# Designing a minibinder against a cupin domain

How does a small protein hold on to a surface built largely from β-strands? A strand edge offers backbone hydrogen bonds, while a sheet face offers nonpolar side chains bordered by charges, and a binder has to reconcile these chemistries in a single pose. Our target is the (S)-ureidoglycine aminohydrolase cupin domain-containing protein from Candidatus Aquiluna sp. IMCC13023.

Target: MNLYETDVTNITEIMAGPWKAIKVVDATPGETLEFSTDGEEHGVFVIEGSFVATIPDGSTFEFKKDMSMTLASGGAASVVAGPEGFKICQVTMRVD

Starting binder, 82 residues: SNHYIQKGNFYAYDVESMEKVAERLLKERHPEVADEVLEEISKEEEDYAAFALFMVVFPLPRGVDPREIIKVAKKAAPEVFQ

Predicted complex (target, then binder):
Amino acid sequence: MNLYETDVTNITEIMAGPWKAIKVVDATPGETLEFSTDGEEHGVFVIEGSFVATIPDGSTFEFKKDMSMTLASGGAASVVAGPEGFKICQVTMRVD
Amino acid sequence: SNHYIQKGNFYAYDVESMEKVAERLLKERHPEVADEVLEEISKEEEDYAAFALFMVVFPLPRGVDPREIIKVAKKAAPEVFQ
Repeated sequence: MNLYETDVTNITEIMAGPWKAIKVVDATPGETLEFSTDGEEHGVFVIEGSFVATIPDGSTFEFKKDMSMTLASGGAASVVAGPEGFKICQVTMRVD
Repeated sequence: SNHYIQKGNFYAYDVESMEKVAERLLKERHPEVADEVLEEISKEEEDYAAFALFMVVFPLPRGVDPREIIKVAKKAAPEVFQ
């Protein structure tokens, strides 16, 4: 399995469960990514590097190697990559 | 210490909190295989073990068989950790 080439169709053919996508995502230092969910959930596992997440109420949280961030449906976070950038595994699941 | 944080629809976990959540959910929802799954994860290197805990905990509320999740985690690990 190659996570960079995995898509929703391939996930449902080779894995049991509510999976929509499993991806490896890289970011350069200071890069900003936006995560939001509607009718799905996102899980993020930090493989390398770090980021700071800011949620709508203005709270911030630091994530580094081996930590996880998850968003239930309706969740949102603005993510800024730390000084080494990051590599994450992003998992998206259906909400039924 | 628990490093689990919840704010509305946002959750943050470190390895220790993910392990505690995984144990609780596995024993509650899949008692027949919980010890087997936890033991298999505990045998692995630290980084993979953390990944496997994430892969198990995240979908568990949706009734996915945790042994199947471990198979997926093993297949994904070479790409995740290369």

Every structure and effect we discuss comes from computation, not from experiment. Mutations are always in the binder, and each mutant is built on the running best and compared with it.

## 1. F10->P

F10->P, in strand 2, is disfavored by the calculation. Phenylalanine fills a nonpolar patch including target I55, F61, F63 and M69; proline reaches only F61, and the pose shifts. Proline also lacks an amide hydrogen and may distort the strand. We keep the starting design.

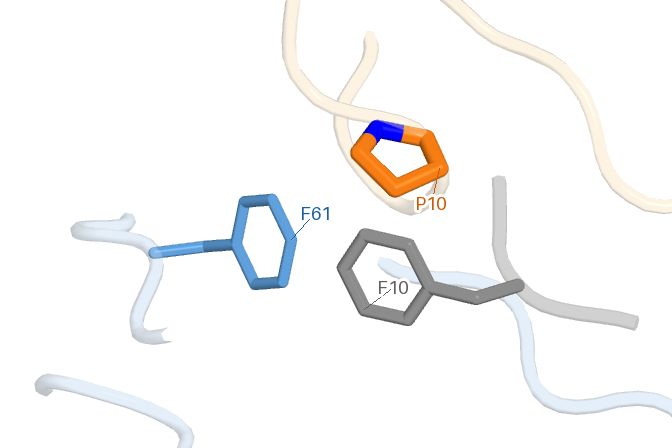
F10->P near target F61, with the old binder laid onto the new pose; old side chains are gray, new ones orange and target residues blue. Each close-up shows one of several predicted models, with close polar atoms joined by dashes; the discussion ignores those that don't recur across predictions.

## 2. Y13->I and D47->M

With Y13->I in strand 2 and D47->M in helix 3, predicted affinity falls sharply. Position 13 retains its backbone hydrogen bond to target S68, but position 47 loses its salt bridge to target K65, and the binder moves. Losing that charge may matter, though we cannot separate the mutations. Neither is kept.

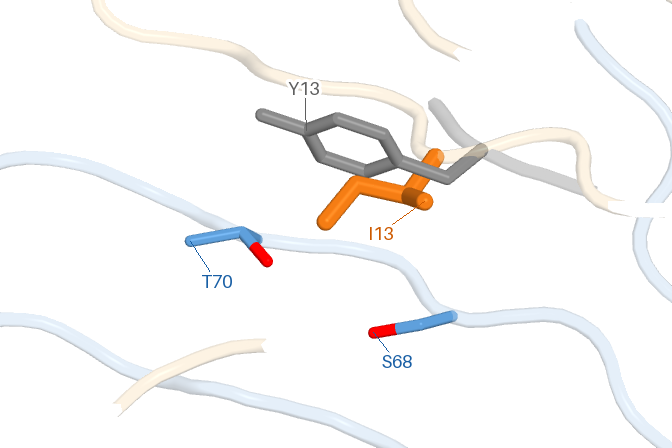
Y13->I beside target S68 and T70.

## 3. F81->L

F81->L, in helix 4, leaves predicted affinity about level. Leucine still touches target I47 but no longer reaches F45, so that aromatic contact seems dispensable. F81 stays.

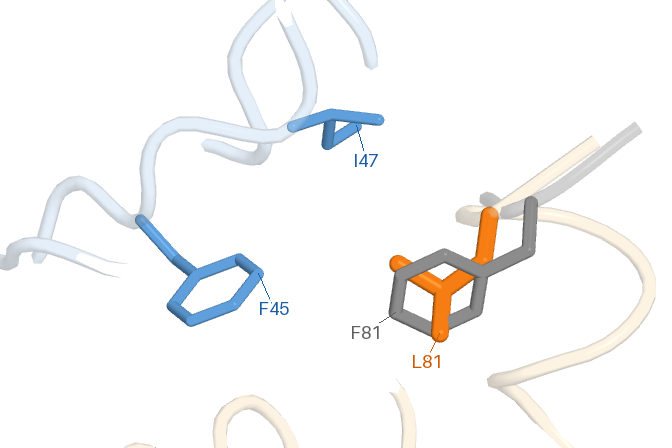
F81->L with target F45 and I47.

## 4. V72->L and E79->F

Combine V72->L and E79->F in helix 4, and the modelled interaction gets stronger. Valine meets only target M15, whereas leucine also reaches I11, W19 and I22. Position 79 moves from target N2 and L3 to L3, D7 and V8. Burying more nonpolar surface plausibly helps, although the credit belongs to the pair. This becomes the running best.

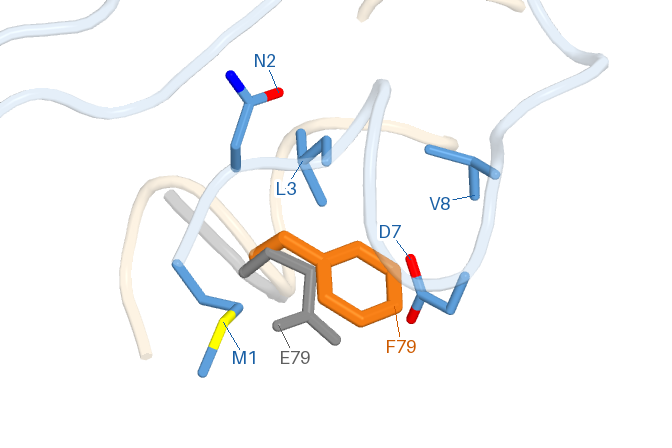
E79->F among target M1, N2, L3, D7 and V8.

## 5. F51->I

F51->I, in helix 3, makes the binder far less likely to bind, by the model. Both side chains touch target F45 and C89, so the local contacts do not explain the drop. Helix 4 loses contacts with target I11, I22 and C89, hinting that the ring supports the surrounding packing. We retain F51.

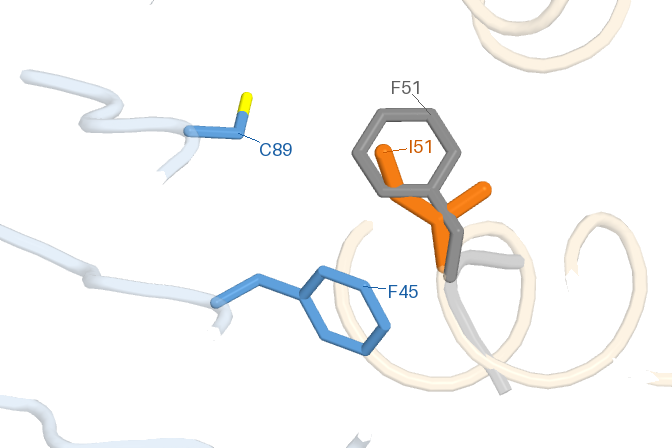
F51->I against target F45 and C89.

## 6. F54->I

For F54->I, also in helix 3, predicted affinity is much lower. The ring lies across target G43, V44, F45, S68 and V91; isoleucine holds only F45 and S68. Glycine leaves the sheet's backbone exposed, and a flat ring probably covers it better than a short, branched chain. The running best stands.

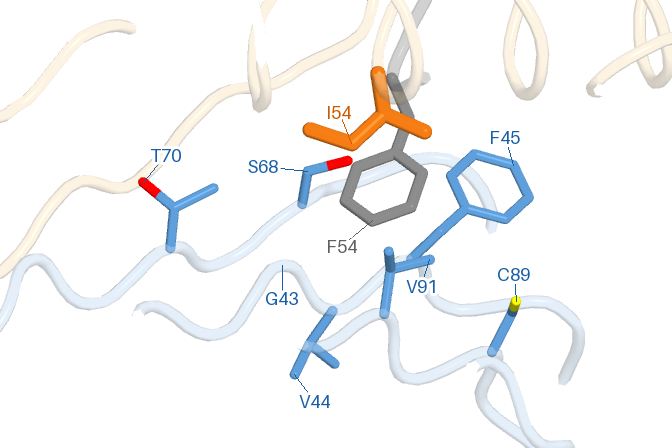
F54->I with target G43, V44, F45, S68 and V91.

## 7. Y13->M and I69->R

The calculation is essentially indifferent to Y13->M in strand 2 with I69->R in helix 4. The backbone bond to target S68 survives, and either residue at 69 merely grazes target W19. Neither side chain appears to contribute much, and we carry neither mutation forward.

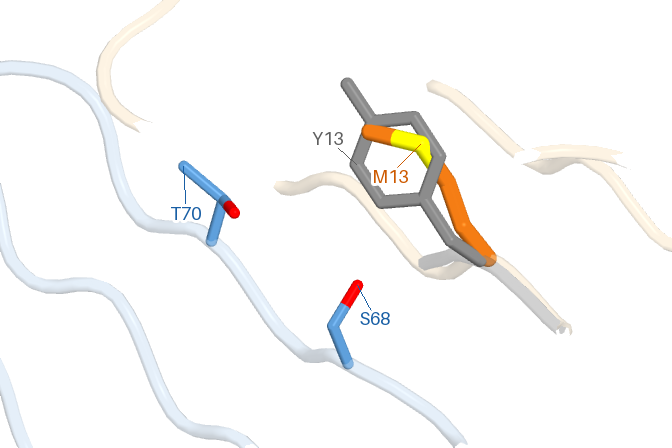
Y13->M beside target S68 and T70.

## 8. F58->Y

F58->Y, in helix 3, weakens the modelled interaction. Tyrosine keeps the ring's contacts, including target T70 and V91, and adds hydrogen bonds to the backbone of target E41, H42 and G43. Why no gain? Perhaps those bonds do not repay the cost of stripping water from the hydroxyl. Binder L72 also loses target I22. Phenylalanine remains.

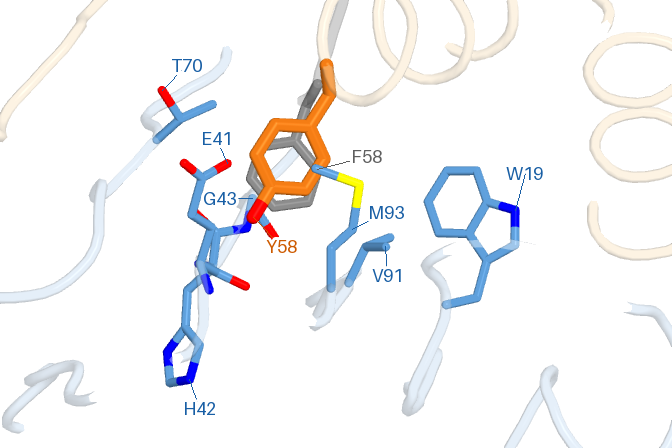
F58->Y near target E41, H42, G43, T70, V91 and M93.

## 9. F54->Y and E68->Q

Predicted affinity falls with F54->Y in helix 3 and E68->Q in helix 4. Tyrosine hydrogen-bonds to the backbone of target V44 but gives up V91, while position 68 only brushes target M15 either way. A hydroxyl in a snug site is the likelier cause, though it is not tested alone. Both are dropped.

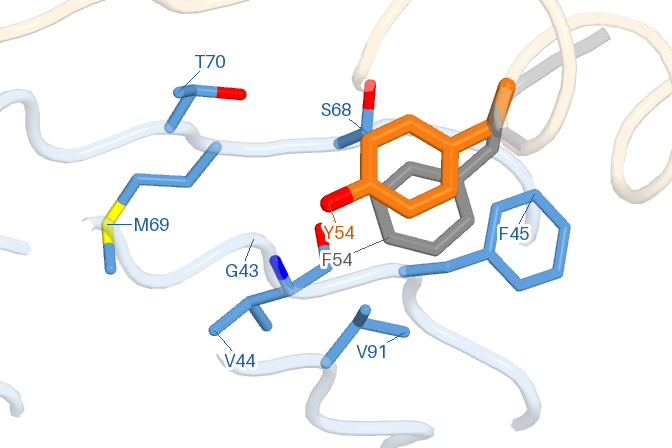
F54->Y with target G43, V44, F45, S68 and V91.

## 10. P59->L

P59->L, in helix 3, is favored by the calculation. Leucine meets the same partners as proline, target W19 and M93, but may fit them better and suit the helix more. Helix 4's contacts rearrange too, gaining target I14 and P18 while binder L72 leaves target I11 and I22. This is the new running best.

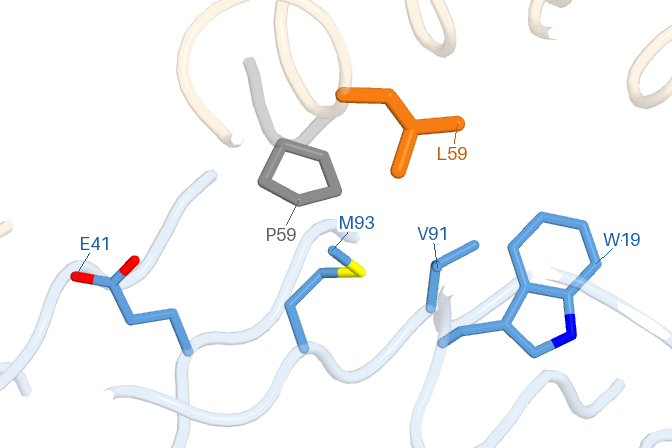
P59->L near target W19 and M93.

## 11. E46->F and Q82->A

E46->F in helix 3 and Q82->A at the C-terminus barely move predicted affinity. Phenylalanine replaces a negative charge near target D66 with a ring resting against it, and position 82 has no stable partner either way. Any relief of repulsion brings no net gain, so we keep neither.

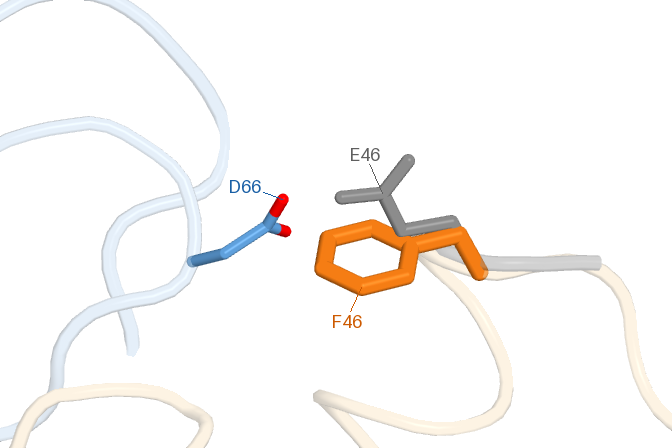
E46->F beside target D66.

## 12. F10->L

With F10->L in strand 2, the mutant is about as likely to bind, by the model. Leucine holds target I55, F61 and M69 while releasing A53, F63 and L71. A smaller hydrophobe seems sufficient, suggesting that proline's problem goes beyond the missing ring. F10 stays.

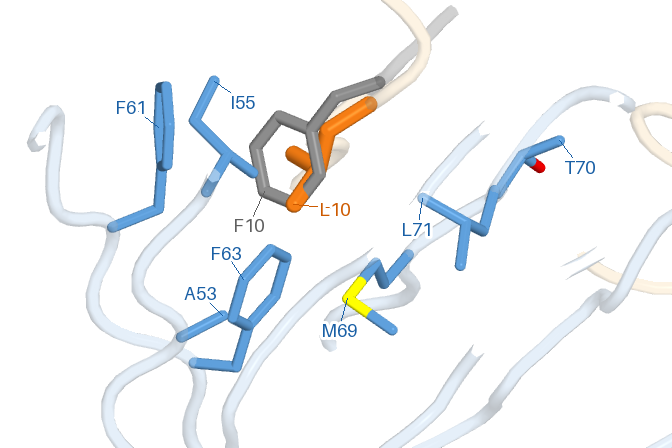
F10->L in the patch around target I55, F61, F63 and M69.

## 13. K7->H and Y11->L

K7->H in strand 1 with Y11->L in strand 2 gives no clear change in predicted affinity. Histidine trades the salt bridge to target D57 for a hydrogen bond and loses the bond to target S59. Leucine, like tyrosine, touches target T70 and pairs with its backbone, which requires no aromatic ring. The running best is unchanged.

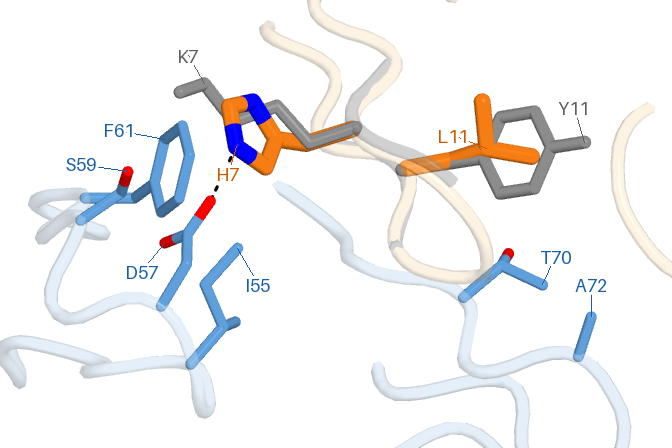
K7->H and Y11->L with target I55, D57, S59, F61 and T70.

## 14. R62->Y

After R62->Y, in the loop following helix 3, the modelled interaction is about as strong. A hydrogen bond replaces the salt bridge to target E41, and contact with target M93 persists. A neutral donor apparently serves as well as a charge, but R62 is retained.

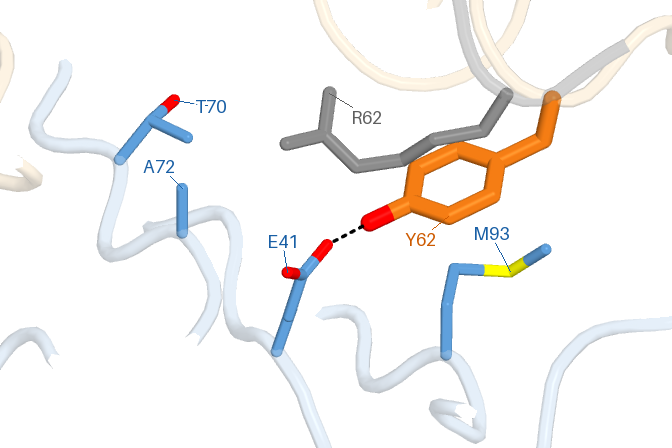
R62->Y near target E41 and M93.

## 15. K7->G and Q82->N

K7->G in strand 1 and Q82->N at the C-terminus are, together, neither favored nor disfavored by the calculation. Glycine gives up all of lysine's contacts, including the salt bridge to target D57, while asparagine just skims target K87. Binder Y4 and Q6 pick up target F61 and I55, respectively, which may compensate. Neither mutation is adopted.

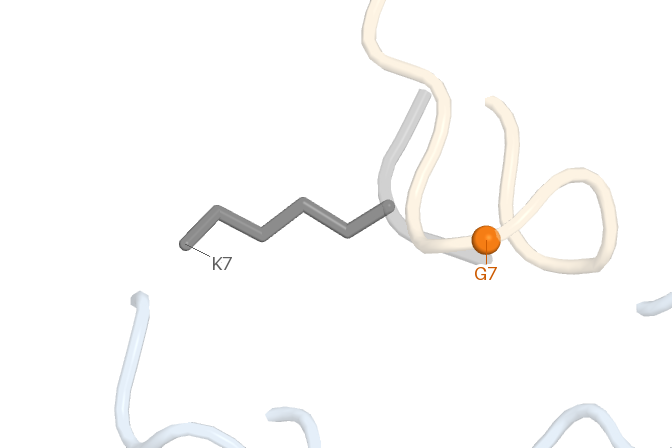
K7->G, with the old binder laid onto the new pose and no target residue close enough to draw.

## 16. N9->L

Predicted affinity holds steady for N9->L, in the loop between the strands. The hydrogen bond to the backbone of target S73 disappears, contact with target G75 appears, and the backbone pairing with target A72 remains. That pairing may be what counts here. We keep N9.

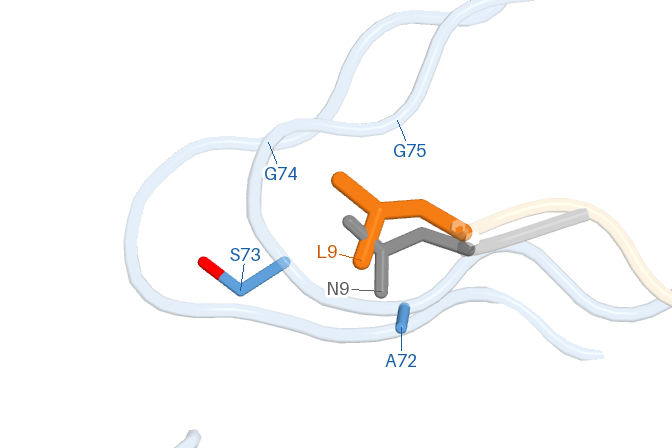
N9->L along target A72, S73, G74 and G75.

## 17. A76->L and F79->V

A76->L and F79->V, both in helix 4, leave the modelled interaction much as it is. Position 76 exchanges target M15 for I11, I14 and I22, while position 79 keeps target I11 but loses I14. The larger side chain may make up for the smaller one. The pair is not kept.

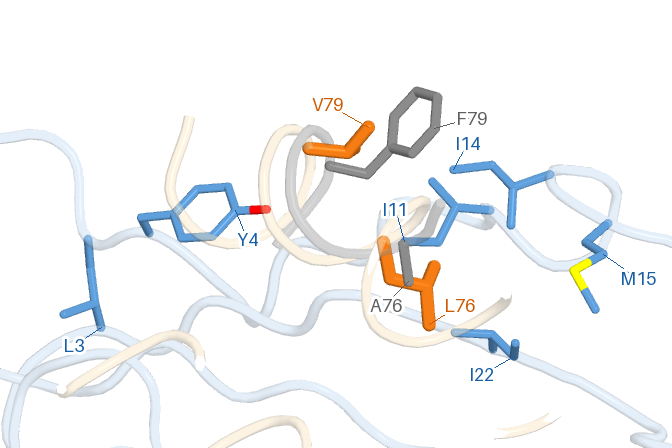
A76->L and F79->V near target I11, I14, M15 and I22.

## What this target wants

The best design is mutant 10, carrying V72->L, E79->F and P59->L. Its modelled interface is confident, and its predicted affinity is far higher than the starting binder's.

Final binder: SNHYIQKGNFYAYDVESMEKVAERLLKERHPEVADEVLEEISKEEEDYAAFALFMVVFLLPRGVDPREIIKLAKKAAPFVFQ

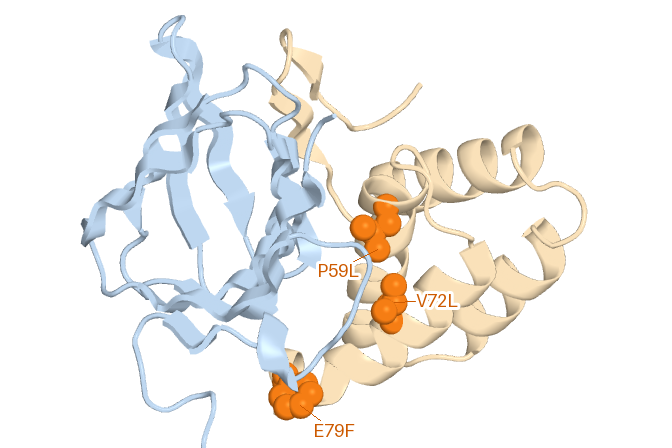
The final complex, with the target pale blue, the binder pale orange and side chains that differ from the start as orange spheres.

The predictions favor phenylalanines at binder positions 51, 54 and 58, covering the target's sheet around G43, F45, C89 and V91. Around that core they favor more nonpolar coverage: leucine at 59 against target W19 and M93, and the pairing of L72 and F79 near target I11, I14, P18 and W19.

Along the target's edge, binder positions 9, 11 and 13 bond through their backbones to A72, T70 and S68 and tolerate other side chains. Position 10 suits a hydrophobe such as phenylalanine or leucine. The salt bridges from binder K7 and R62 look replaceable, whereas D47 is prudent to keep, although its role is never isolated.

The calculations argue against proline at 10, isoleucine at 51 or 54, and tyrosine at 58 and probably 54. In that core, they prefer a plain aromatic ring even when a hydroxyl offers extra hydrogen bonds.